Designing a minibinder against a Flavobacterium DUF2691 family protein

Target sequence: MIIKKIIIAGKSDETVLSITLKDILYCIDNPSSYKWNLLWIEGIGTYEDSILDFEAKINELNNGIQFEFDELIKLSDSMHQILELTLIADLKVEKLIRYETDTQMYKNCKYVIELIDSCFWEFTSSDINTIEIIKQKFDGVFDVENVNFLSL

Starting binder, 75 residues: MRRRRRRRRRRFGRPPNPSRVEALEELRQMRREFKIEFERQLERATNSEEYDEVLQMYIKFFAEMREEMKEINRQ

Backbone model:
Amino acid sequence: MIIKKIIIAGKSDETVLSITLKDILYCIDNPSSYKWNLLWIEGIGTYEDSILDFEAKINELNNGIQFEFDELIKLSDSMHQILELTLIADLKVEKLIRYETDTQMYKNCKYVIELIDSCFWEFTSSDINTIEIIKQKFDGVFDVENVNFLSL
Amino acid sequence: MRRRRRRRRRRFGRPPNPSRVEALEELRQMRREFKIEFERQLERATNSEEYDEVLQMYIKFFAEMREEMKEINRQ
């Protein structure tokens, strides 16, 4: 099993990262077939009555909160800006937990989508076709150098 | 997972330059504090015009913080 990680930084002259969670999610084939858990979020937006209460709820639950794909799209549309995010997906709901290490998370989850410091996305998956679609669709996409996911 | 290093014990004098990891953590904390104040100001807005004015001010601020974080992440 080959697992790859890419960075999605967008255009270098942007003051706000224009690539949204929705943009990335739409690159995945049949995304509704997966189970999705949001493990961490910080953002600016109007999702639910209070974004701060929503963040606290997700961030304190053992395995985050499971979302249906349509709910993830609504979340993305409700945010003026996401500042931090960790989102995991797999066919098996029992794999959607908080892992002790990031390496365990990348090995066990079909998709791991992260937003780092409001600056760039990281996309980690064995779905090489989706990774190639992302590289073709967005600017500022890089392979992670010196990472050997074959040993995972 | 961000590795949490034990801080080196300070002797006479202290280093003037925080590590890249510490610099990012300080910016994240400041960003969190501003975000809390931003949400309080949004709650005070009484109409959509006031809401949009507050939102635009904080969008600009978060963009400036993003530029600082980008520079640190490149180091």
């Amino acid at each position: 099993m080959i697992i790859k990680k890419i960075i999605i930084a967008g255009k270098s002259d942007e003051t706000v990262l224009s690539i949204t969670l929705k943009d990335i999610l739409y690159c995945i084939d049949n995304p509704s077939s997966y189970k999705w858990n949001l493990l961490w979020i910080e953002g600016i937006g109007t999702y639910e009555d209070s974004i701060l209460d929503f963040e606290a709820k997700i961030n304190e639950l053992n395995n985050g909160i499971q979302f249906e794909f349509d709910e993830l799209i609504k979340l993305s549309d409700s945010m003026h800006q996401i500042l931090e995010l960790t989102l995991i997906a797999d066919l098996k709901v029992e794999k959607l937990i908080r892992y002790e290490t990031d390496t365990q998370m990348y090995k066990n989850c079909k998709y791991v989508i992260e937003l780092i410091d409001s600056c760039f996305w990281e996309f980690t998956s064995s779905d090489i076709n989706t990774i190639e679609i992302i590289k073709q669709k967005f600017d500022g996409v890089f392979d992670v150098e010196n990472v050997n996911f074959l040993s995972l | 997972m961000r590795r949490r290093r034990r801080r080196r014990r300070r002797r006479f004098g202290r280093p003037p330059n925080p590590s890249r990891v510490e610099a990012l953590e300080e910016l994240r904390q400041m960003r969190r504090e501003f975000k809390i104040e931003f949400e309080r100001q949004l709650e005070r807005a009484t109409n959509s015009e006031e809401y949009d004015e507050v939102l635009q001010m904080y969008i600009k601020f978060f963009a400036e913080m993003r530029e600082e974080m980008k520079e640190i992440n490149r180091q």

The binder has an arginine-rich N-terminal loop followed by two helices. Its first helix lies against target strand residues Glu42 to Ile44, Leu83 and Glu84, and against a target helix bearing Ile51, Leu52 and Glu55. Its second helix runs from target His80, past Ile44 and Leu83, to the target segments Glu14 to Leu17 and Asp117 to Cys119. Every structure and outcome here is a computed prediction, untested by experiment. Mutations always refer to the binder, and the starting design is the first lead.

1. M1E changes the loop's first residue, which grazes target Asp102, and L55R replaces a second-helix leucine resting on target His80. The pair is predicted to make the binder bind no differently, so the lead stays. In a shifted pose, Glu1 has no lasting contact, Arg55 only brushes His80, and binder Ile36 picks up target Leu52. Close packing at position 55 seems dispensable.

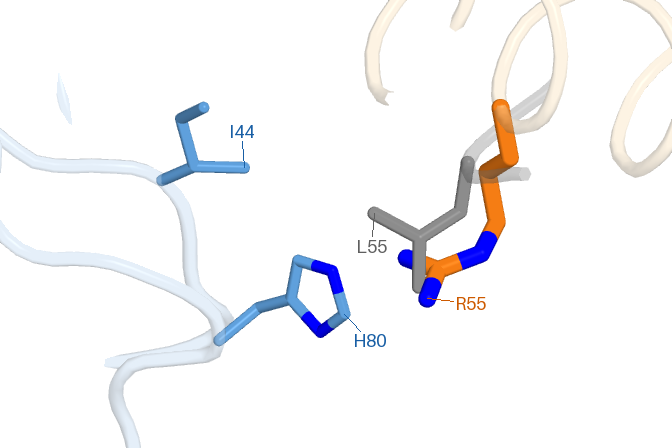
L55R near target Ile44 and His80, with the old side chain gray, the new one orange and target residues blue. The close-ups each come from a single predicted structure, whose polar contacts are dashed; only those that persist from model to model count as bonds in the text.

2. Y51F and K70R alter the second helix, where Tyr51 skims target Thr46 and Lys70 lies against target Cys119. By the model's reckoning, the variant is as good a binder as the current lead, which stays. The binder repositions and Phe51 makes no regular contact. Arg70 keeps Cys119 and hydrogen-bonds to the backbone of target Ser12 and Glu14, without evident benefit.

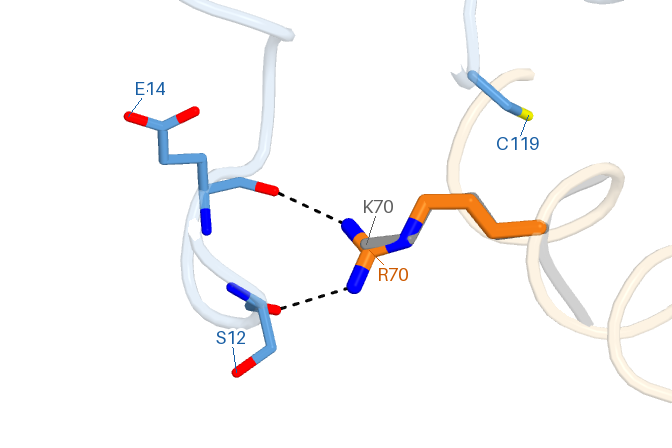
K70R with target Ser12, Glu14 and Cys119.

3. I59L changes a second-helix residue in light contact with target His80. The predicted effect on binding is neutral, and it is not kept. Leu59 grazes target Ile44, His80 and Gln81. As the pose moves, the binder's loop reaches target Trp40, Asp102 and Glu114, while binder Arg31 stops packing against target Glu84. These changes may offset one another.

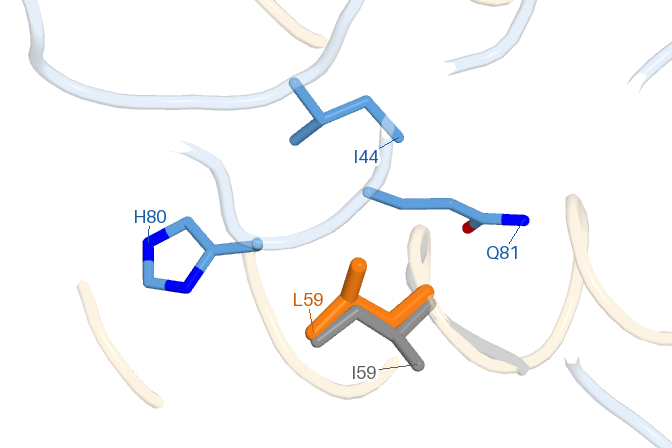
I59L with target Ile44, His80 and Gln81.

4. K35N and R66L touch both helices. Lys35 packs against target Gly43 and Leu83, hydrogen-bonds to the Gly43 backbone and pairs with target Glu55. Arg66 bonds to the backbone of target Glu14, Ser118 and Cys119 and lies along Val16 and Leu17. With both mutations, the binder's modelled hold loosens sharply, and they are dropped. The model cannot place the variant reliably. Leucine's side chain cannot supply arginine's hydrogen bonds, a plausible cause, although K35N may contribute.

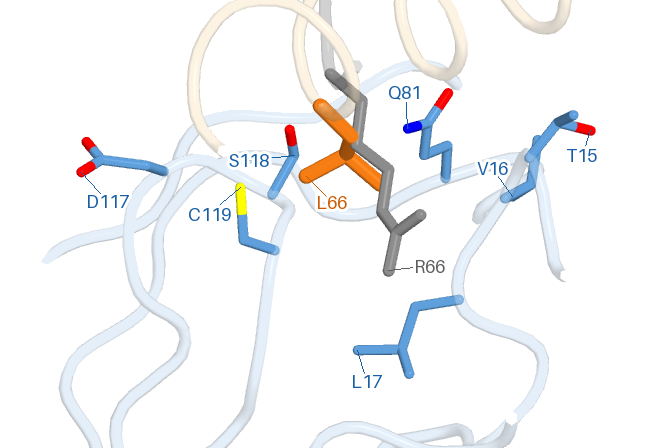
R66L laid onto the earlier pose, among target Thr15 to Leu17 and Asp117 to Cys119.

5. N73Y replaces an asparagine near the end of the second helix that hydrogen-bonds to target Asp117. Predicted affinity improves, and this variant becomes the current lead. Tyr73 keeps that bond and also packs against target Asp117, Cys119 and Phe120. The ring probably helps by covering nonpolar surface while the residue still satisfies its polar partner.

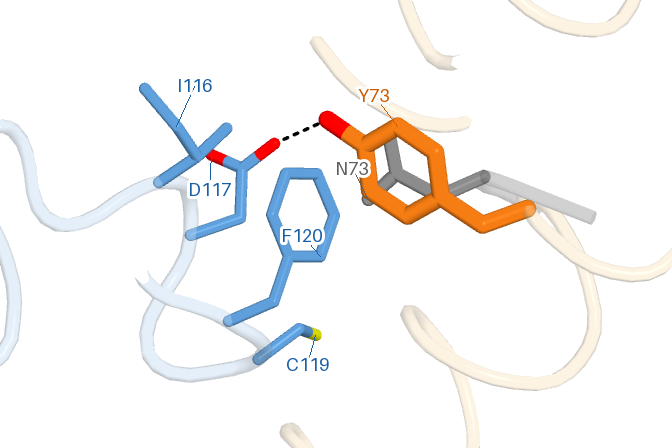
N73Y with target Ile116, Asp117, Cys119 and Phe120.

6. E39R reverses the charge of a first-helix residue lying against target Ile51 and Leu52, and Y51W enlarges one that skims target Thr46 and His80. Predicted binding falls steeply, so neither is kept. No dependable pose emerges. Either larger side chain might crowd the interface, but their effects cannot be separated.

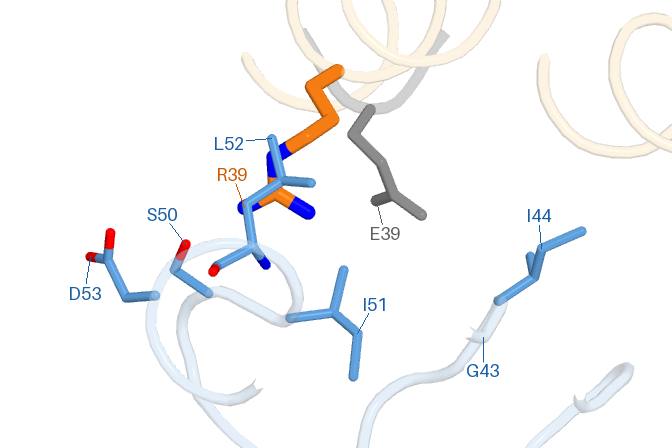
E39R laid onto the earlier pose, near target Ile51, Leu52 and Asp53.

7. R6P removes a loop salt bridge to target Glu114. K70N shortens a lysine that, in the current lead, touches target Cys119 and bonds to the backbone of Ser12 and Glu14. The variant is expected to bind the target about as before, and the lead stays. Pro6 has no stable partner and Asn70 retains only Cys119, so the lost polar contacts appear to matter little.

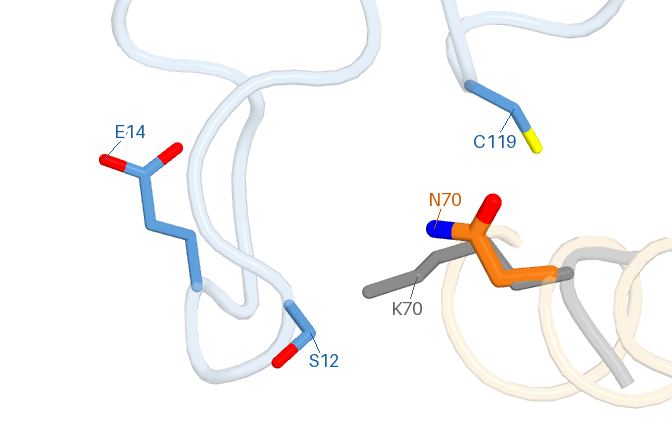
K70N with target Ser12, Glu14 and Cys119.

8. R4D and G13A both fall in the loop, where Arg4 rests on target Trp40 and Gly13 has no regular partner. The model rates this variant level with the current lead, which stays. The pose changes and neither new residue holds onto the target, suggesting that Arg4's contact is incidental.

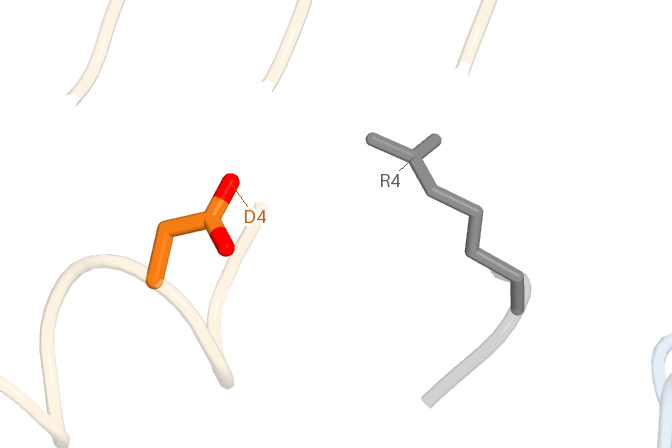
R4D, with the old binder laid onto the new pose and no target residue close enough to draw.

9. R2P and P16L change loop residues without lasting target contacts, and E67Q neutralizes a second-helix glutamate that grazes target Glu14 and Thr15. The computed effect on binding is favorable, and all three enter the current lead. Pro2 and Leu16 remain unengaged, while Gln67 hydrogen-bonds to the backbone of Glu14 and Thr15. In the adjusted pose, binder Arg6 pairs with target Asp102 and binder Phe12 meets target Val147, though binder Arg3 nears the like-charged target Arg98. An amide can donate hydrogen bonds where a carboxylate cannot, which makes E67Q an attractive explanation, but it is not tested alone.

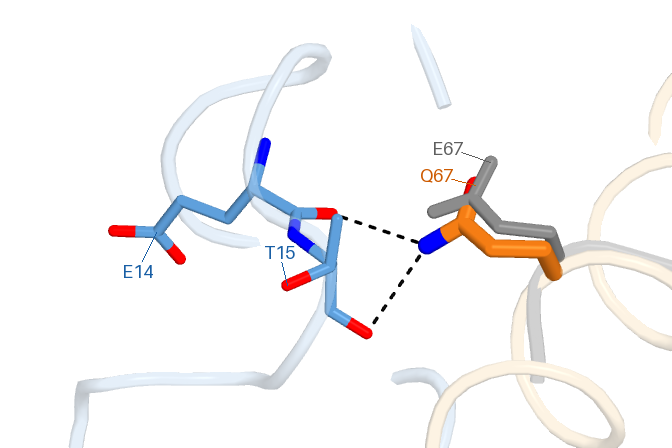
E67Q with target Glu14 and Thr15.

10. R11Y replaces a loop arginine lying against target Phe149, and K35L removes the lysine that engages target Gly43, Glu55 and Leu83. With both present, the binder's predicted grip holds, and the lead stays. Tyr11 keeps Phe149, binder Phe12 gains target Val144, and Leu35 merely brushes target Glu42 to Ile44. Lys35 thus looks replaceable, which points toward R66L as the main problem in variant 4.

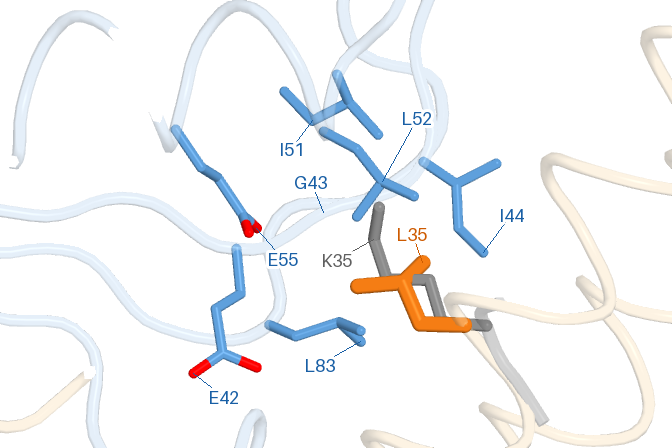
K35L with target Glu42 to Ile44, Glu55 and Leu83.

11. R10K and F12P alter the loop. Arg10 pairs with target Glu122, and Phe12 sits among target Ile7, Phe120, Val147, Phe149 and Leu152. Predicted affinity is essentially unchanged, and neither is kept. Lys10 moves to target Asp102, while Pro12 touches target Ile7, Phe120, Glu122 and Phe149. New contacts from binder Lys70, Tyr73 and Arg74 to the target's C-terminal end may compensate for the missing ring.

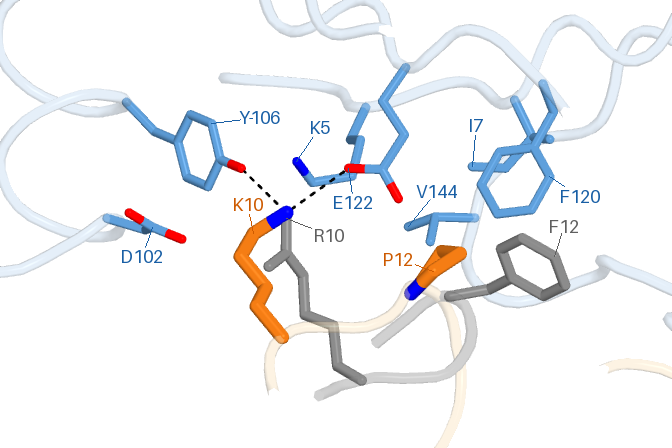
F12P and R10K with target Ile7, Asp102, Phe120 and Glu122.

12. R11F, L24V and K70F come together. Arg11 touches target Phe149, first-helix Leu24 grazes target Asp117, and Lys70 contacts target Cys119 and bonds to the Ser12 backbone. Modelled binding goes down, and the lead stays. Phe11 turns to target Phe120, Val24 still grazes Asp117, and Phe70 packs against target Ala9 and Cys119. The pose moves, and binder Phe12 trades target Phe120 and Val147 for Phe142. The added rings may disturb the loop's seating.

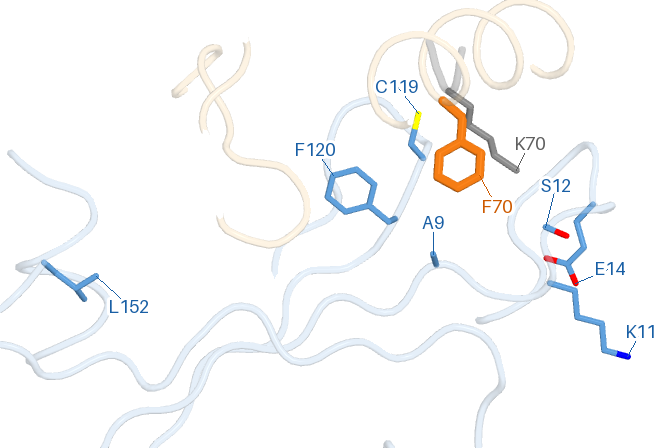
K70F with target Ala9, Ser12, Cys119 and Phe120.

13. R8Q replaces a loop arginine that forms salt bridges with target Asp102 and Glu114 and touches Ile116. It is predicted to leave binding much as it is, and is not kept. Gln8 makes no lasting contact. Exposed salt bridges from a probably flexible loop may be worth little, particularly with other arginines nearby.

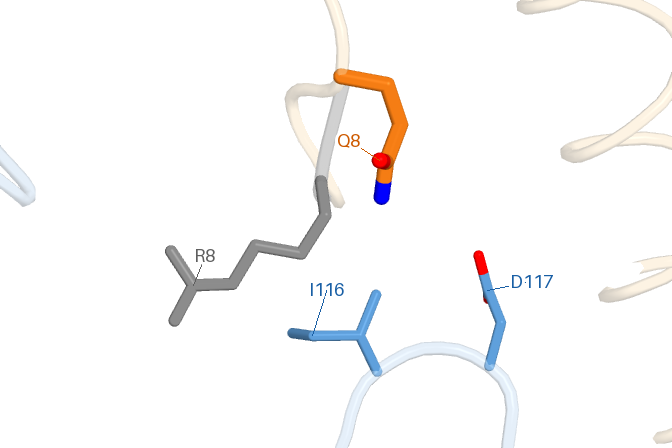
R8Q near target Ile116 and Asp117, with the old binder laid onto the new pose.

14. L55Y and F62K change the second helix, where Leu55 meets target His80 and Phe62 covers target Ile44 and Leu83. By the model's reckoning, this is a far weaker binder than the current lead, and it is dropped. Its placement on the target is uncertain. Putting a charge on that hydrophobic patch is the likelier cause, since position 55 tolerates arginine, though tyrosine's bulk is not ruled out.

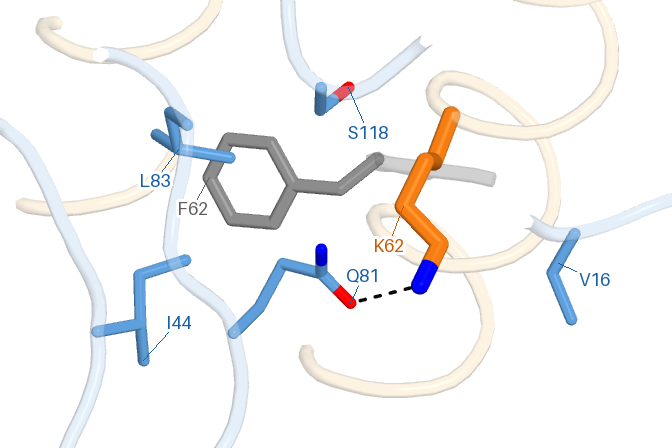
F62K with target Val16, Ile44, Gln81 and Leu83.

15. F38L and L55I change the side chains resting on target Ile44 and His80, respectively. The expected effect on binding is neutral, and the lead stays. Both replacements keep their partners, although binder Lys35 slips off target Leu83. These spots seem to accept other hydrophobic shapes.

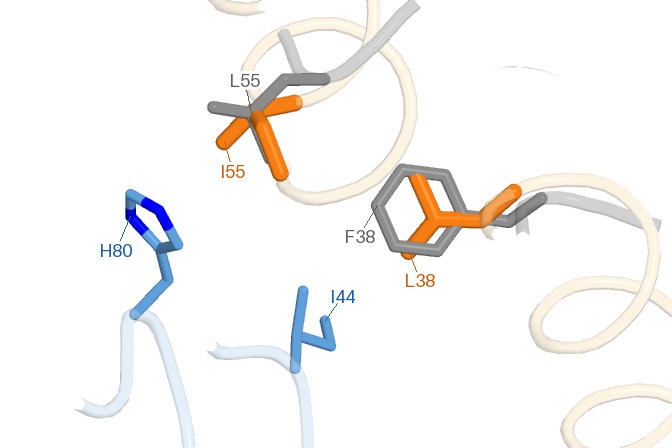
L55I and F38L with target Ile44 and His80.

16. R3K, R5K and E39D all conserve charge. Arg3 sits near target Arg98, Arg5 rests on target Trp40, and Glu39 lies against target Ile51 and Leu52. With these in place, the modelled hold stays about the same, and none is kept. Lys3 is unengaged and Lys5 skims target Tyr99 to Thr101. Asp39 keeps its packing but approaches the like-charged target Glu55, while binder Glu43 gains a bond to target Ser50. A shorter acid apparently serves at position 39.

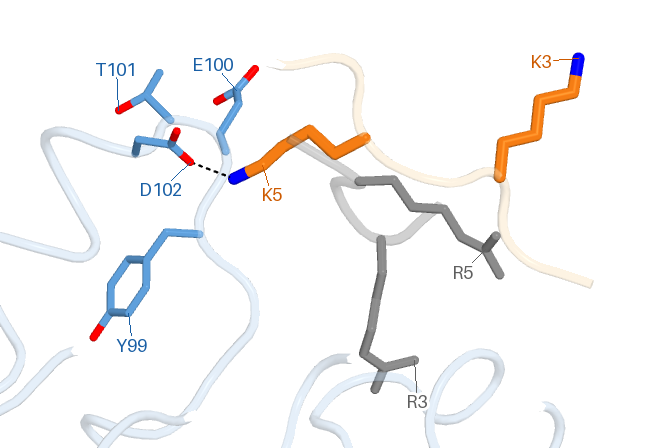
R3K and R5K near target Tyr99 to Asp102, with the old binder laid onto the new pose.

17. R6K, R31H and K70F are combined. Arg6 pairs with target Asp102, first-helix Arg31 bridges target Glu42 and Glu84 while touching Leu83, and Lys70 engages target Ser12 and Cys119. Predicted affinity is reduced, so the lead stays. Lys6 disengages and His31 keeps only Leu83, though binder Arg32 takes over Glu42. Phe70 again meets target Ala9 and Cys119, the pose again moves, and binder Phe12 loses target Val147 and Phe149. The echo of variant 12 implicates the ring at 70, but Arg31's lost salt bridges may also count.

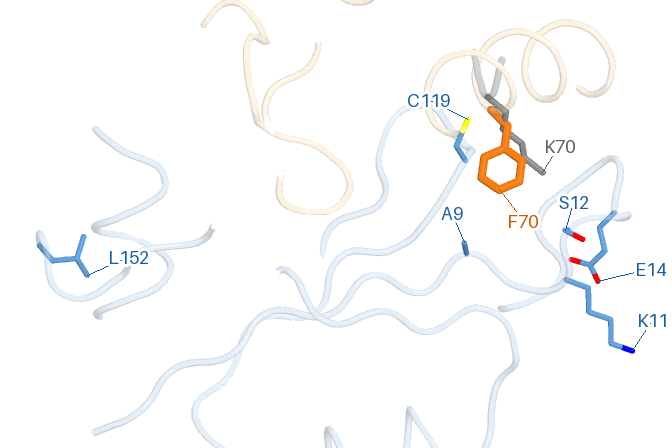
K70F with target Ala9, Ser12, Cys119 and Leu152.

18. R8G removes the arginine paired with target Asp102 and Glu114, and F62Y adds a hydroxyl to the ring over target Ile44 and Leu83. R66K replaces the arginine bonded to the backbone of target Glu14, Thr15, Ser118 and Cys119. Computed binding drops sharply, and all three are discarded. Gly8 is unengaged and Tyr62 keeps its packing. Lys66 retains only a touch on Cys119, and binder Gln67 loses its backbone bonds too. Position 66 probably needs arginine's reach and branched hydrogen-bond donors, beyond positive charge alone, though the other mutations may contribute.

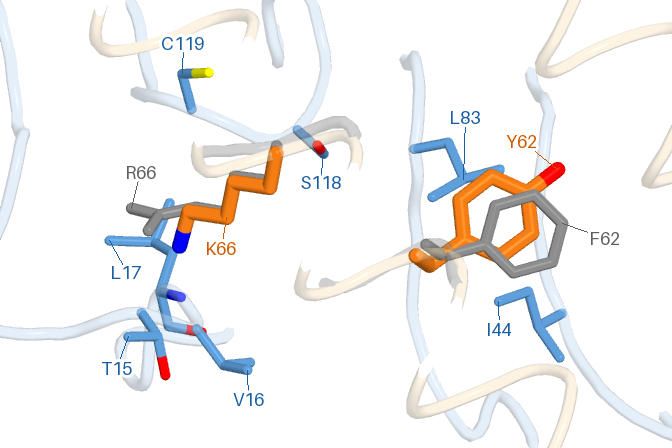
R66K and F62Y with target Thr15 to Leu17, Ile44, Leu83, Ser118 and Cys119.

19. R11Y again replaces the arginine against target Phe149, now alongside F61A, which trims a second-helix phenylalanine with no regular target contact. The pair is predicted to make the binder bind better, and it becomes the current lead. Tyr11 only grazes target Glu122 and Ala61 stays unengaged, while binder Arg6 and Arg74 lose contacts with target Asp102 and Leu152, respectively. The contacts do not explain the gain. R11Y brings no net benefit in variant 10, so F61A or the combination may act indirectly.

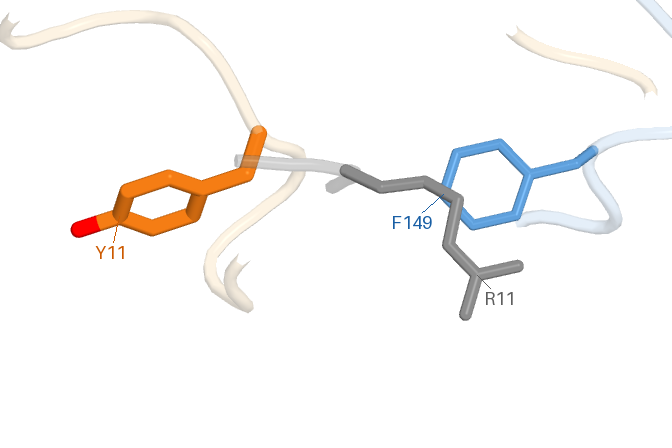
R11Y with target Phe149.

Variant 19 is the best design overall, carrying R2P, R11Y, P16L, F61A, E67Q and N73Y. It is predicted to bind far better than the start, with a confidently modelled interface.

Final sequence: MPRRRRRRRRYFGRPLNPSRVEALEELRQMRREFKIEFERQLERATNSEEYDEVLQMYIKAFAEMRQEMKEIYRQ

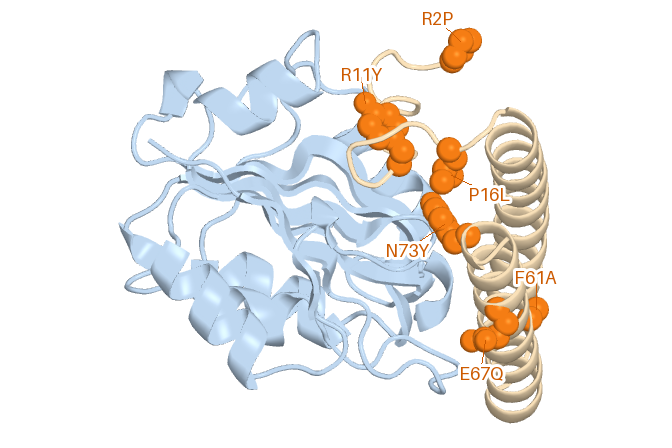
The final complex, with the target pale blue, the binder pale orange and side chains that differ from the start as orange spheres.

The predictions favor a binder anchored by its second helix. They point to arginine at 66, bonding to the target backbone at Glu14, Thr15, Ser118 and Cys119, with a neutral amide at 67 beside it. Phenylalanine at 62 suits the hydrophobic patch of target Ile44 and Leu83. Tyrosine at 73, bonded to target Asp117 and lying against Cys119 and Phe120, is the only gain traced to a single mutation. On the first helix, the favored design keeps Arg31 facing target Glu42 and Glu84, and an acid at 39.

There appears to be latitude at binder positions 35, 38, 55 and 59 and through much of the loop, whose individual salt bridges seem expendable. Position 70 accepts lysine, arginine or asparagine. The predictions argue against replacing Arg66, even with lysine, against a charge at 62 or phenylalanine at 70, and against combining E39R with Y51W, although each of these warnings comes from variants with several mutations.